Nanobody variants against guinea pig glutathione S-transferase A

Target, the C-terminal domain of glutathione S-transferase A from Cavia porcellus: DTKERLLIDMYTEGMTDLYELFFKVILAPPEEKDAAKSLIKDRAKNRFLPAFEKVLKSHGQGYLVGNKLSKADILLTELLYMVEEFDASLLANFTLLQALKTRVSNLPNVKKFLQPGSQRKPF

Starting nanobody binder, numbered sequentially rather than by an antibody scheme: QLQLVESGGGLVQAGGSLRLSCTASHSLNFMGWFRQGPGKEREFVAVIDVRWDKPYYVDSVKGRFTISRDNAKNTLYLQMNSLKSEDTAVYYCAAMPTIFRLEKAYWGKGTRVTVSS

Predicted starting complex, target first:
Amino acid sequence: DTKERLLIDMYTEGMTDLYELFFKVILAPPEEKDAAKSLIKDRAKNRFLPAFEKVLKSHGQGYLVGNKLSKADILLTELLYMVEEFDASLLANFTLLQALKTRVSNLPNVKKFLQPGSQRKPF
Amino acid sequence: QLQLVESGGGLVQAGGSLRLSCTASHSLNFMGWFRQGPGKEREFVAVIDVRWDKPYYVDSVKGRFTISRDNAKNTLYLQMNSLKSEDTAVYYCAAMPTIFRLEKAYWGKGTRVTVSS
């Protein structure tokens, strides 16, 4: 439905902003890395995570849009893994986001899609 | 063990192009290219999140370099166009389970790119 598609696009675009910051840390010169890491921590803790926690809280459902899986949930789950690898304490107070990460990660088709990760066996 | 083998390096004139290849026994969440110029530390050039097929580049190579994959061949590519002398470096392929802990990355032995003026 058109409203659902617009929400999915809006949430995906908001997620892209944080995703880009992670890659900037990787690519930053050594002297700029601490500042880049601080920006990520601030943006995740004070804007990104609260915003999406509020979305889930506002409707009480297990997915961001339409009470069903969409690309927004998959991208968010990936970003939550990246946030966790960056600083696990950042997720501590966002129980709805933690539940979404677990729920989406355990879906069979999505599990294959997300399969390679830092928490899995190396080689 | 994860094995990474780079190829495609060489001597090229400024303004020219090269395509680097990296054959891997399998991929991890992030695959990327790093480079190390003379007297410098190894630095990121481009990275791709394999799960989303989403690339990201250091600003100095944006618009000139393209990272891509052939999933059937487990091969990572770096197409380098409009090469400049500052692109001279040993280029390394990397497989990374996470972008935040490079000590857990797997590295190739590197392929040398020399850009002459």
């Amino acid at each position: 439905d058109t409203k659902e598609r617009l929400l999915i696009d809006m949430y995906t675009e908001g997620m892209t902003d944080l995703y880009e910051l992670f890659f900037k840390v990787i690519l930053a010169p050594p002297e700029e890395k601490d500042a880049a890491k601080s920006l990520i921590k601030d943006r995740a803790k004070n804007r990104f995570l609260p915003a999406f926690e509020k979305v889930l809280k506002s409707h009480g459902q297990g997915y961001l849009v339409g009470n069903k899986l969409s690309k927004a949930d998959i991208l968010l789950t990936e970003l939550l893994y990246m946030v966790e690898e960056f600083d696990a304490s950042l997720l501590a107070n966002f129980t709805l986001l933690q539940a979404l990460k677990t729920r989406v990660s355990n879906l069979p088709n999505v599990k294959k899609f997300l399969q390679p990760g830092s928490q899995r066996k190396p080689f | 063990q994860l094995q990474l083998v780079e190829s495609g390096g060489g001597l090229v004139q400024a303004g020219g192009s090269l395509r680097l290849s990296c054959t891997a026994s399998h991929s991890l969440n992030f695959m990327g290219w790093f480079r190390q110029g003379p007297g410098k530390e190894r630095e990121f050039v481009a990275v791709i999140d394999v799960r989303w097929d989403k690339p990201y580049y250091v600003d100095s190579v944006k618009g000139r370099f393209t990272i891509s994959r052939d999933n059937a061949k487990n091969t990572l590519y770096l197409q380098m166009n409009s090469l400049k002398s500052e692109d001279t470096a040993v280029y390394y392929c990397a497989a990374m389970p996470t972008i935040f802990r490079l000590e857990k990355a797997y590295w190739g032995k590197g392929t040398r790119v020399t850009v002459s003026s």

All structures and binding outcomes here are computed predictions, and none has been checked by experiment.

(1) With the starting binder as the baseline, what does K54->E do? Result: The change is predicted to weaken binding. Binder K54 only grazes target T16, yet with glutamate there the complex cannot be modelled with confidence. So faint a contact does not explain the outcome, though the reversed charge may be unwelcome near target E20. K54 stays.

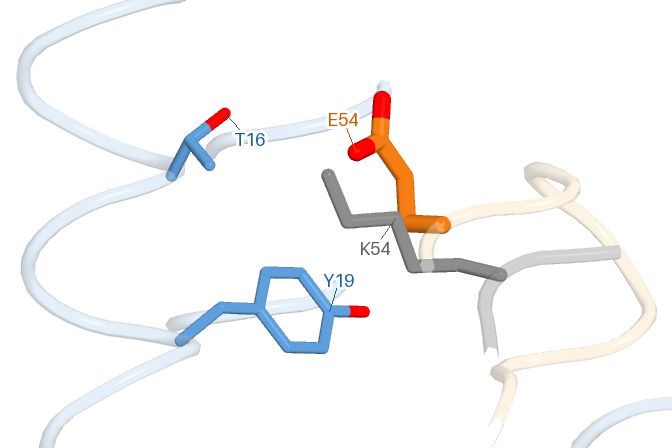
K54->E near target T16 and Y19, with the old side chain in gray, the new one in orange and target residues in blue. The close-ups each come from a single predicted structure, whose polar contacts are dashed; the text goes by what most predictions agree on, which may be fewer bonds.

(2) How does the binder fare with F30->M and F100->W together? Result: Predicted binding is about the same. Binder F30 rests against target F23, whereas M30 finds no lasting partner. W100 keeps the contacts of F100 with target F22, E85 and F86, but not M82. Binder I99 also loses target M82, while W52 gains target M15. A larger aromatic ring seems tolerable at 100, at least in this pairing, but neither change is kept.

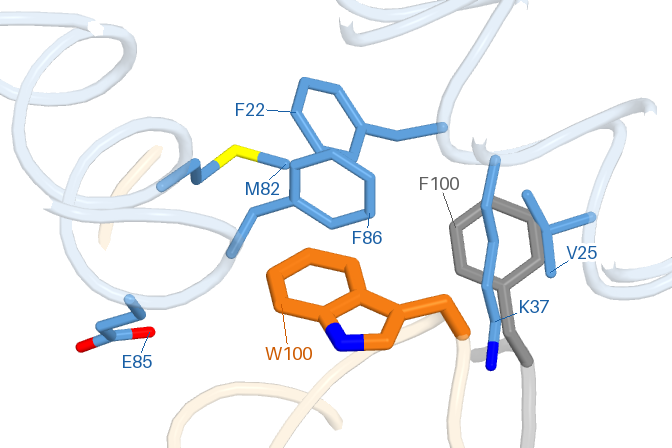
F100->W among target F22, M82, E85 and F86, with the old binder laid onto the new pose.

(3) What follows from P97->V and T98->N in the binder's CDR3 loop? Result: The pair is predicted to leave binding essentially unchanged. N98 lies against target E85, as T98 does, and adds a hydrogen bond to it. V97 gives up the proline's light touch on target G117 and S118. The extra bond brings no evident net benefit, and the baseline stands.

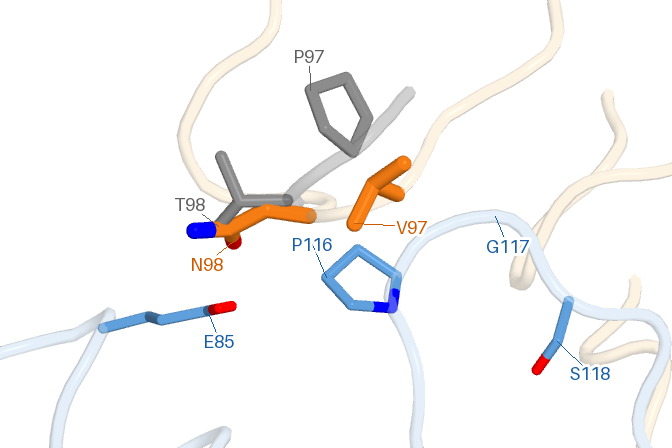
P97->V and T98->N beside target E85, P116, G117 and S118.

(4) What happens when T98->G removes that side chain altogether? Result: This variant is predicted to strengthen binding greatly. G98 itself hardly meets target E85, but the backbone of binder I99 now hydrogen-bonds to that glutamate. Binder F100 gains target V25 in place of M82, and Y56 gains a hydrogen bond to target E20, although R51 and V58 lose target F113 and L27, respectively. Glycine's small size and flexibility probably let the loop's backbone settle around E85. This becomes the baseline.

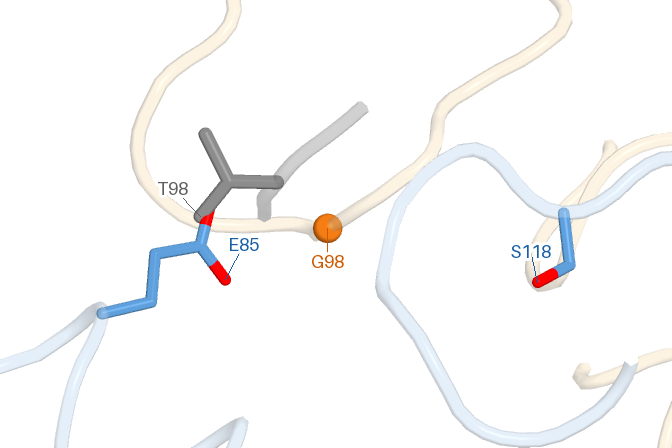
T98->G next to target E85 and S118.

(5) What is the effect of two new charges, L28->R and F100->E? Result: Together they are predicted to weaken binding. Binder F100 sits among target F22, V25, I26, E85 and F86, with a backbone hydrogen bond to E85, while E100 merely skims M82 and E85. R28 loses the leucine's contact with target G117. The binder shifts, pulling its F44 off target I26 and L27. A carboxylate likely suits this greasy, acid-edged patch poorly, though either change could contribute. Both are dropped.

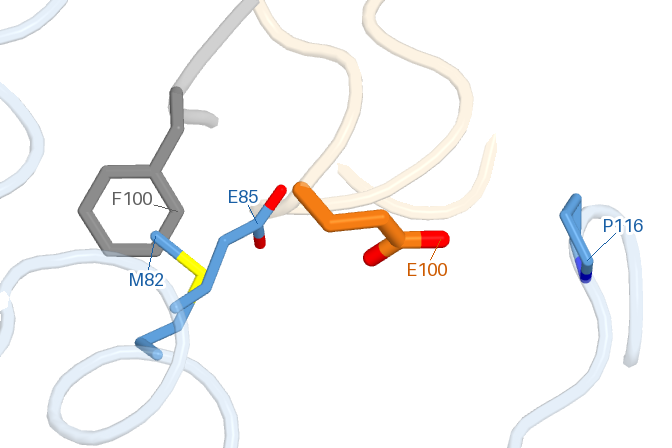
F100->E near target M82, E85 and P116, with the old binder laid onto the new pose.

(6) How does D49->Y, at the start of CDR2, compare with the baseline? Result: It is predicted to weaken binding sharply. Binder D49 touches target Y19 and hydrogen-bonds to it. Y49 spreads across target Y19, F23 and M82 but makes no such bond. Binder Y56 also loses target Y19, and R51 loses target R120. The site appears to favor a small hydrogen-bond acceptor over a broad ring, so D49 remains.

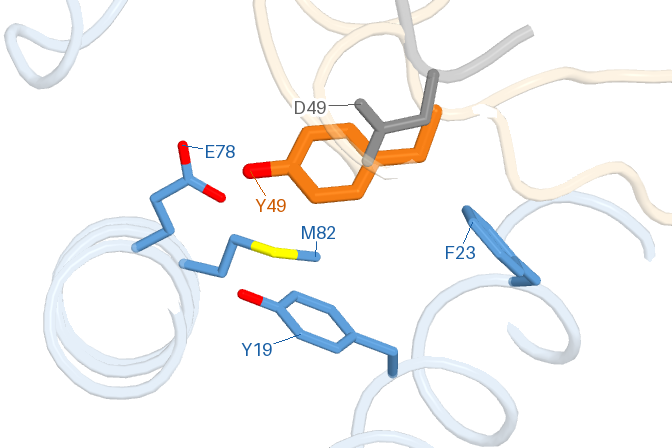
D49->Y with target Y19, F23, E78 and M82.

(7) What do the adjacent changes F30->Y and M31->G do? Result: Binding is predicted to weaken greatly. In the baseline, binder F30 contacts target F23 and M82, and M31 lies against target F123. The variant has no reliable placement, so its contacts cannot be read. A hydroxyl in a nonpolar site or the loss of the methionine's packing could each be costly. Neither change is adopted.

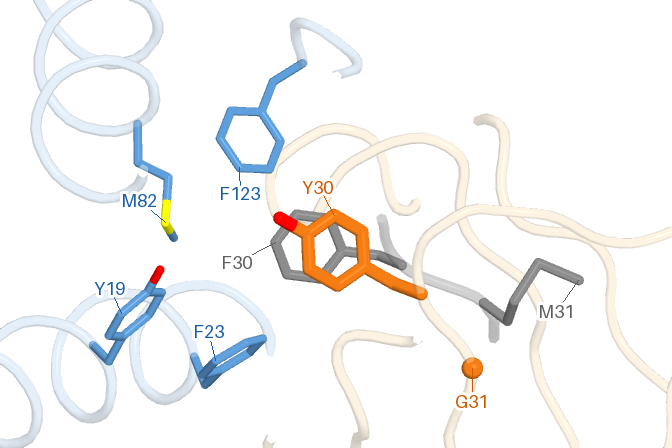
F30->Y and M31->G with target Y19, F23, M82 and F123.

(8) What comes of shortening two side chains with H26->G and V50->S? Result: The variant is predicted to weaken binding. Both positions face the target's C-terminal loop. Binder H26 leans on target Q119 and K121, contacts that glycine lacks, and S50 only brushes target R120, where valine packs. Binder F100 also loses target V25. Thinner coverage of the loop is a plausible cause, and the baseline is retained.

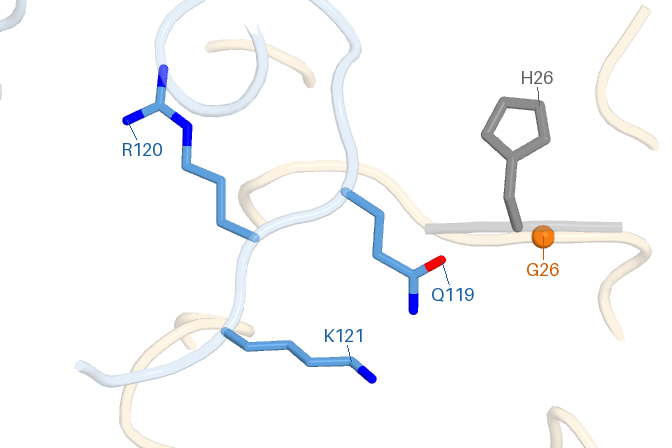
H26->G beside target Q119, R120 and K121.

(9) What if F100->N and R101->F move the phenylalanine one place along? Result: This is predicted to weaken binding. N100 loses the hydrophobic cluster around target F22, and F101 does not take it over. Both positions lose their backbone hydrogen bonds to target E85. The binder slides, bringing its framework residues F34 and R42 onto target L27. In this pairing a neighboring ring seems no substitute for one at 100, and the changes are discarded.

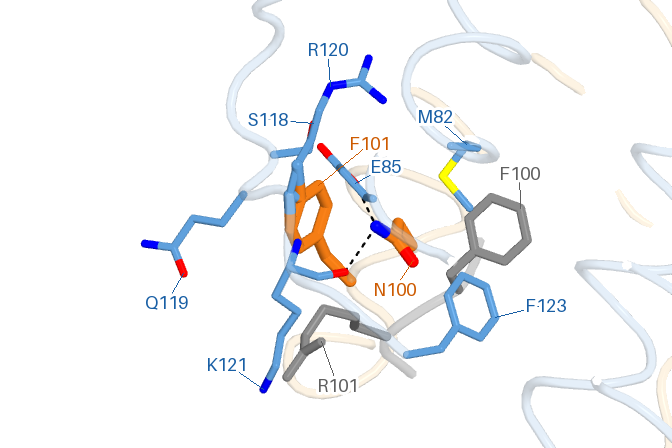
F100->N and R101->F near target M82, E85 and the C-terminal loop, with the old binder laid onto the new pose.

(10) How does F100->L, which keeps the position hydrophobic, fare alone? Result: Leucine is predicted to weaken binding substantially. L100 reaches target F22, I26, M82 and E85, but misses V25 and F86 and lacks the backbone bond to E85. The binder moves, separating its D49 from target Y19. Since tryptophan is tolerated in variant 2, this patch probably calls for a large, flat aromatic face as well as hydrophobicity. F100 stays.

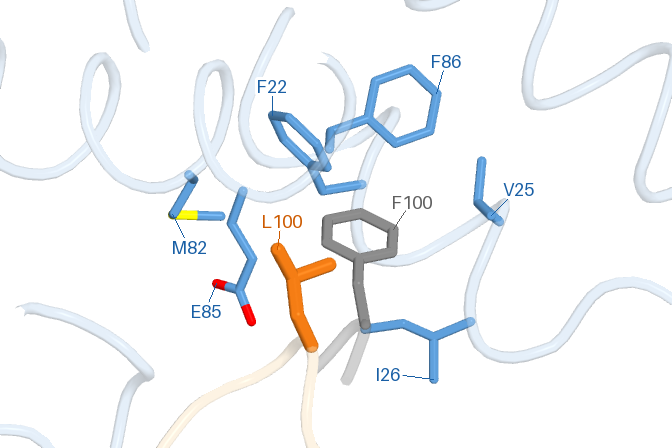
F100->L among target F22, V25, I26, M82, E85 and F86.

(11) What happens with H26->T and G98->H? Result: The two are predicted to weaken binding by a wide margin. T26 keeps only a faint contact with target Q119 and none with K121. H98 presses against target E85 and P116, while binder R101 loses both its packing and its backbone bond to E85. Bulk at 98 may push the loop away, although its share cannot be separated from that of T26. Neither is kept.

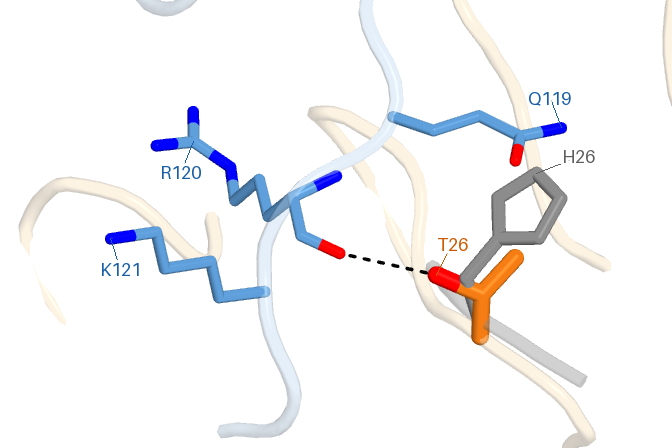
H26->T beside target Q119, R120 and K121.

(12) Where do L28->G and Y56->E leave the design? Result: Binding is predicted to weaken markedly. Binder Y56 covers target Y19, E20 and F23 and hydrogen-bonds to E20, whereas E56 retains only F23. G28 loses target G117, and the backbone bond from binder I99 to target E85 disappears. Replacing a hydrogen-bond donor with an acid beside E20 is probably part of the cost. The baseline holds.

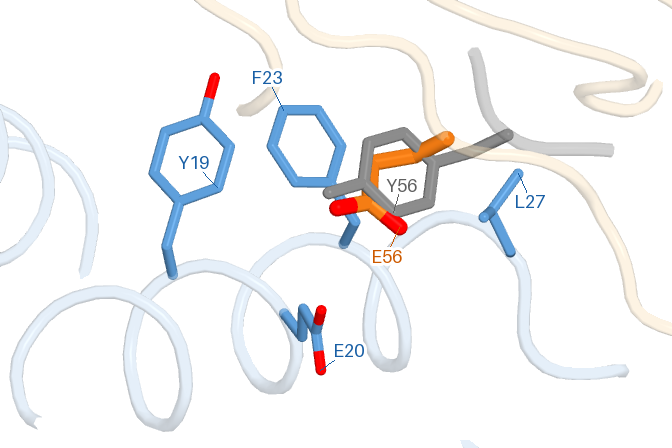
Y56->E with target Y19, E20, F23 and L27.

(13) What do S27->V and W52->H do together? Result: They are predicted to strengthen binding. Binder W52 lies on target Y19 and L75, while the smaller, polar H52 meets target E78 and hydrogen-bonds to it. V27 gives up the serine's backbone bond with target R120 and its contact with F123, and just grazes P116 and G117. The bond to E78 is the likelier source of the gain, but neither change is tested alone. Both enter the baseline.

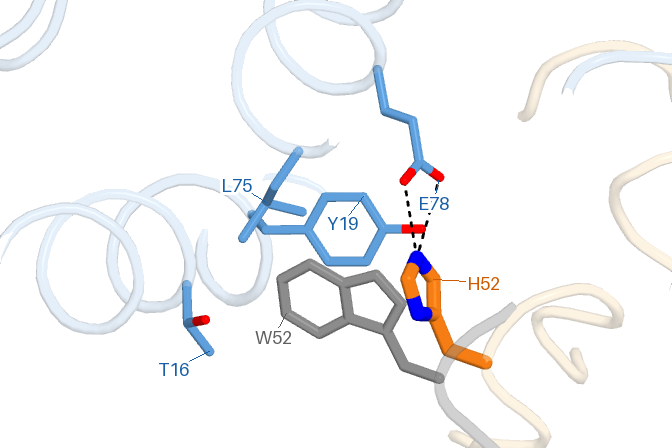
W52->H with target T16, Y19, L75 and E78.

(14) How does the binder respond to F30->M and R51->T? Result: This combination is predicted to weaken binding severely. Binder R51 forms a salt bridge with target E78 and a hydrogen bond to the backbone of L114, while binder F30 touches target F23. No dependable model of the variant complex emerges. Because M30 is tolerated in variant 2, suspicion falls on threonine, which has neither arginine's reach nor its charge. Both changes are set aside.

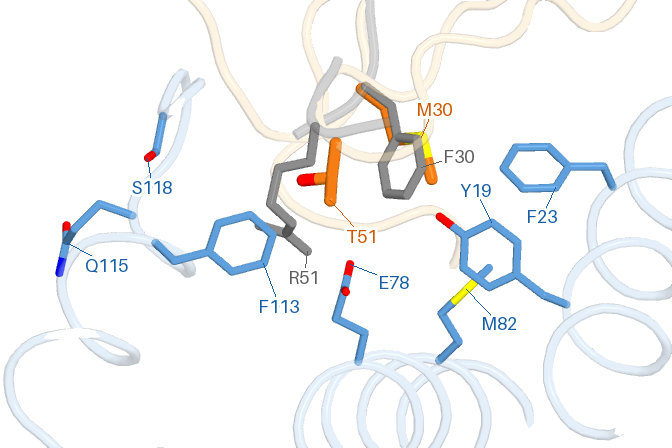
R51->T and F30->M near target F23, E78, M82 and F113, with the variant laid onto the earlier design's pose.

(15) What is the outcome of two serines, L28->S and G98->S? Result: The pair is predicted to weaken binding. S28 loses only a marginal contact with target P116. S98 makes its own hydrogen bond to target E85, but the binder shifts, and the backbones of its I99, F100 and R101 all let go of that glutamate. Even a small side chain at 98 may disturb this arrangement. The baseline keeps L28 and G98.

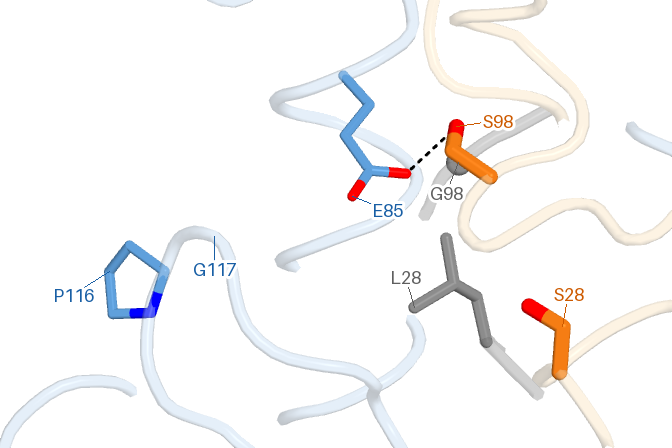
L28->S and G98->S near target E85, P116 and G117.

(16) What about V27->S, which restores the serine, together with R101->N? Result: The variant is predicted to strengthen binding. S27 regains its backbone pairing with target R120, adds another hydrogen bond to that backbone and touches target F123. Nearby, binder H26 picks up target Q119 and K121, and N29 bonds to the backbone of target P116. N101 holds target E85 much as arginine does. The contacts suggest a better-seated CDR1 loop, though N101 may also help. Both are carried forward.

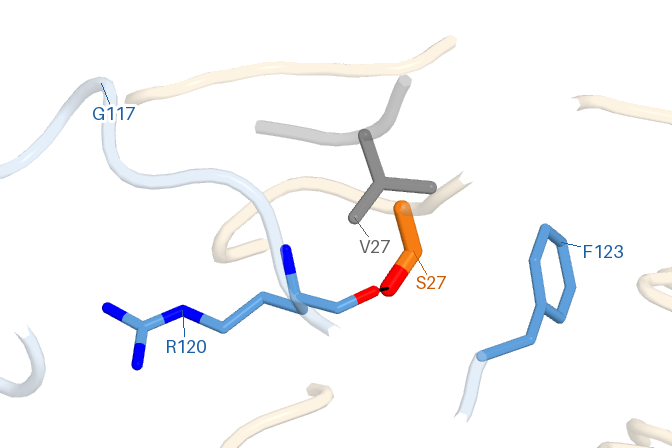
V27->S beside target G117, R120 and F123.

(17) How do L28->R and P97->N compare with this baseline? Result: Binding is predicted to weaken. R28, like leucine, only skirts the target's C-terminal loop, and N97 loses the proline's packing against target P116. Binder S27 and N29 lose hydrogen bonds to the backbones of target R120 and P116, respectively. Lost proline rigidity or a positive charge near target R120 might unsettle this region. Neither change is taken up.

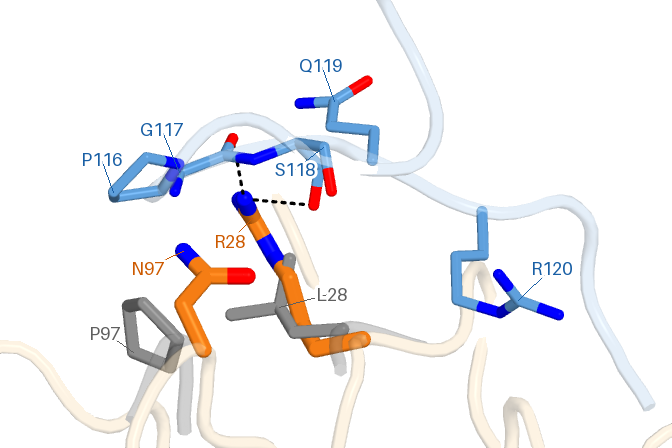
L28->R and P97->N along target P116 through R120.

(18) What follows from H52->F and Y56->P? Result: These changes are predicted to weaken binding considerably. F52 rests on target Y19 and L75, as tryptophan does, and cannot make histidine's hydrogen bond to target E78. P56 still touches target E20 but loses the bond to it and the contact with F23. Removing donors to both acids probably matters, and proline may also distort the binder's strand. H52 and Y56 remain.

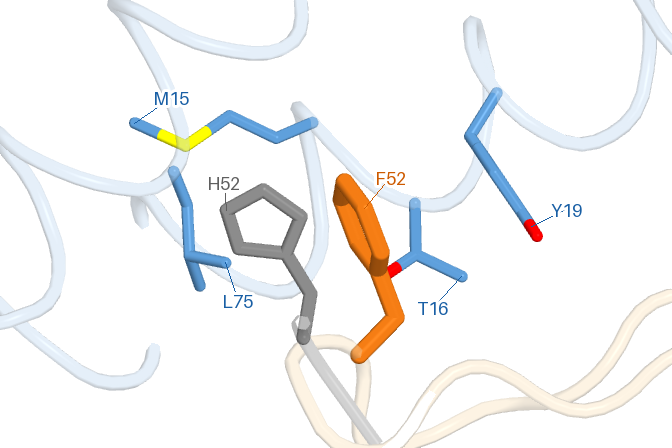
H52->F with target M15, T16, Y19 and L75, with the old binder laid onto the new pose.

(19) What is the effect of L28->N with G98->K? Result: It is predicted to weaken binding greatly. K98 lies against target E85 but forms no salt bridge despite its opposite charge, and N28 has no stable partner. Binder S27 loses its hydrogen bonds to target R120, and H26 loses target K121. Crowding at 98, a disturbed CDR1 or both could be responsible. The baseline is unchanged.

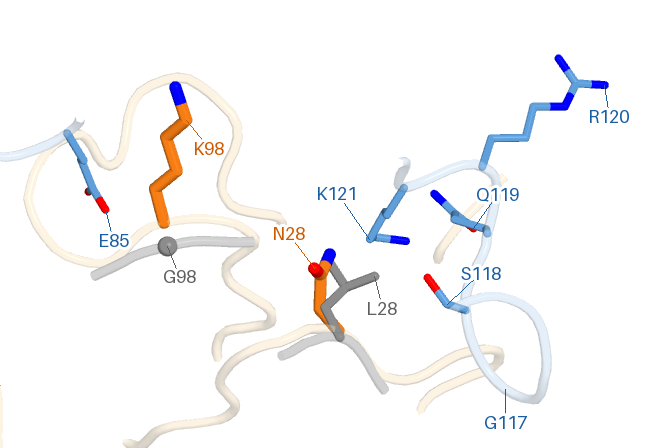
L28->N and G98->K near target E85 and G117 through K121.

The best design in the series is variant 16, which differs from the start by T98->G, W52->H and R101->N and is predicted to bind far more strongly.

Its sequence: QLQLVESGGGLVQAGGSLRLSCTASHSLNFMGWFRQGPGKEREFVAVIDVRHDKPYYVDSVKGRFTISRDNAKNTLYLQMNSLKSEDTAVYYCAAMPGIFNLEKAYWGKGTRVTVSS

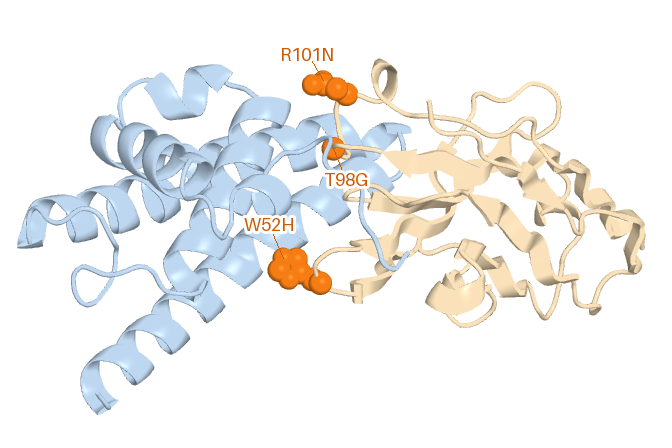
The whole final complex, with the target in pale blue, the binder in pale orange and side chains that differ from the start as orange spheres.

Against this target, the predictions favor hydrophobic cover for the helical face, with well-placed polar partners around it. Binder I99 and an aromatic residue at 100 fill the patch formed by target F22, V25, I26, M82 and F86. Binder F30 and V47 cover target F23, while binder F44 and V58 meet target L27. Glycine is preferred at 98, apparently because it leaves room for the binder's backbone at 99 to 101 to hydrogen-bond with target E85.

The favored polar pairings are binder D49 with target Y19, binder Y56 and K54 with target E20, and binder R51 and H52 with target E78. The target's C-terminal loop is held by hydrogen bonds from binder S27 and N29, with packing from H26, M31, V50 and P97. Many of these preferences rest on paired changes or modelled contacts alone, so they are less certain than those at binder positions 49, 54, 98 and 100.

In the binder, the predictions disfavor a side chain at 98, a nonaromatic residue at 100, a bulky ring at 49, acids at 54 or 56, and loss of the arginine at 51. They give little reward for an added side-chain contact that comes at the expense of the surrounding hydrogen bonds.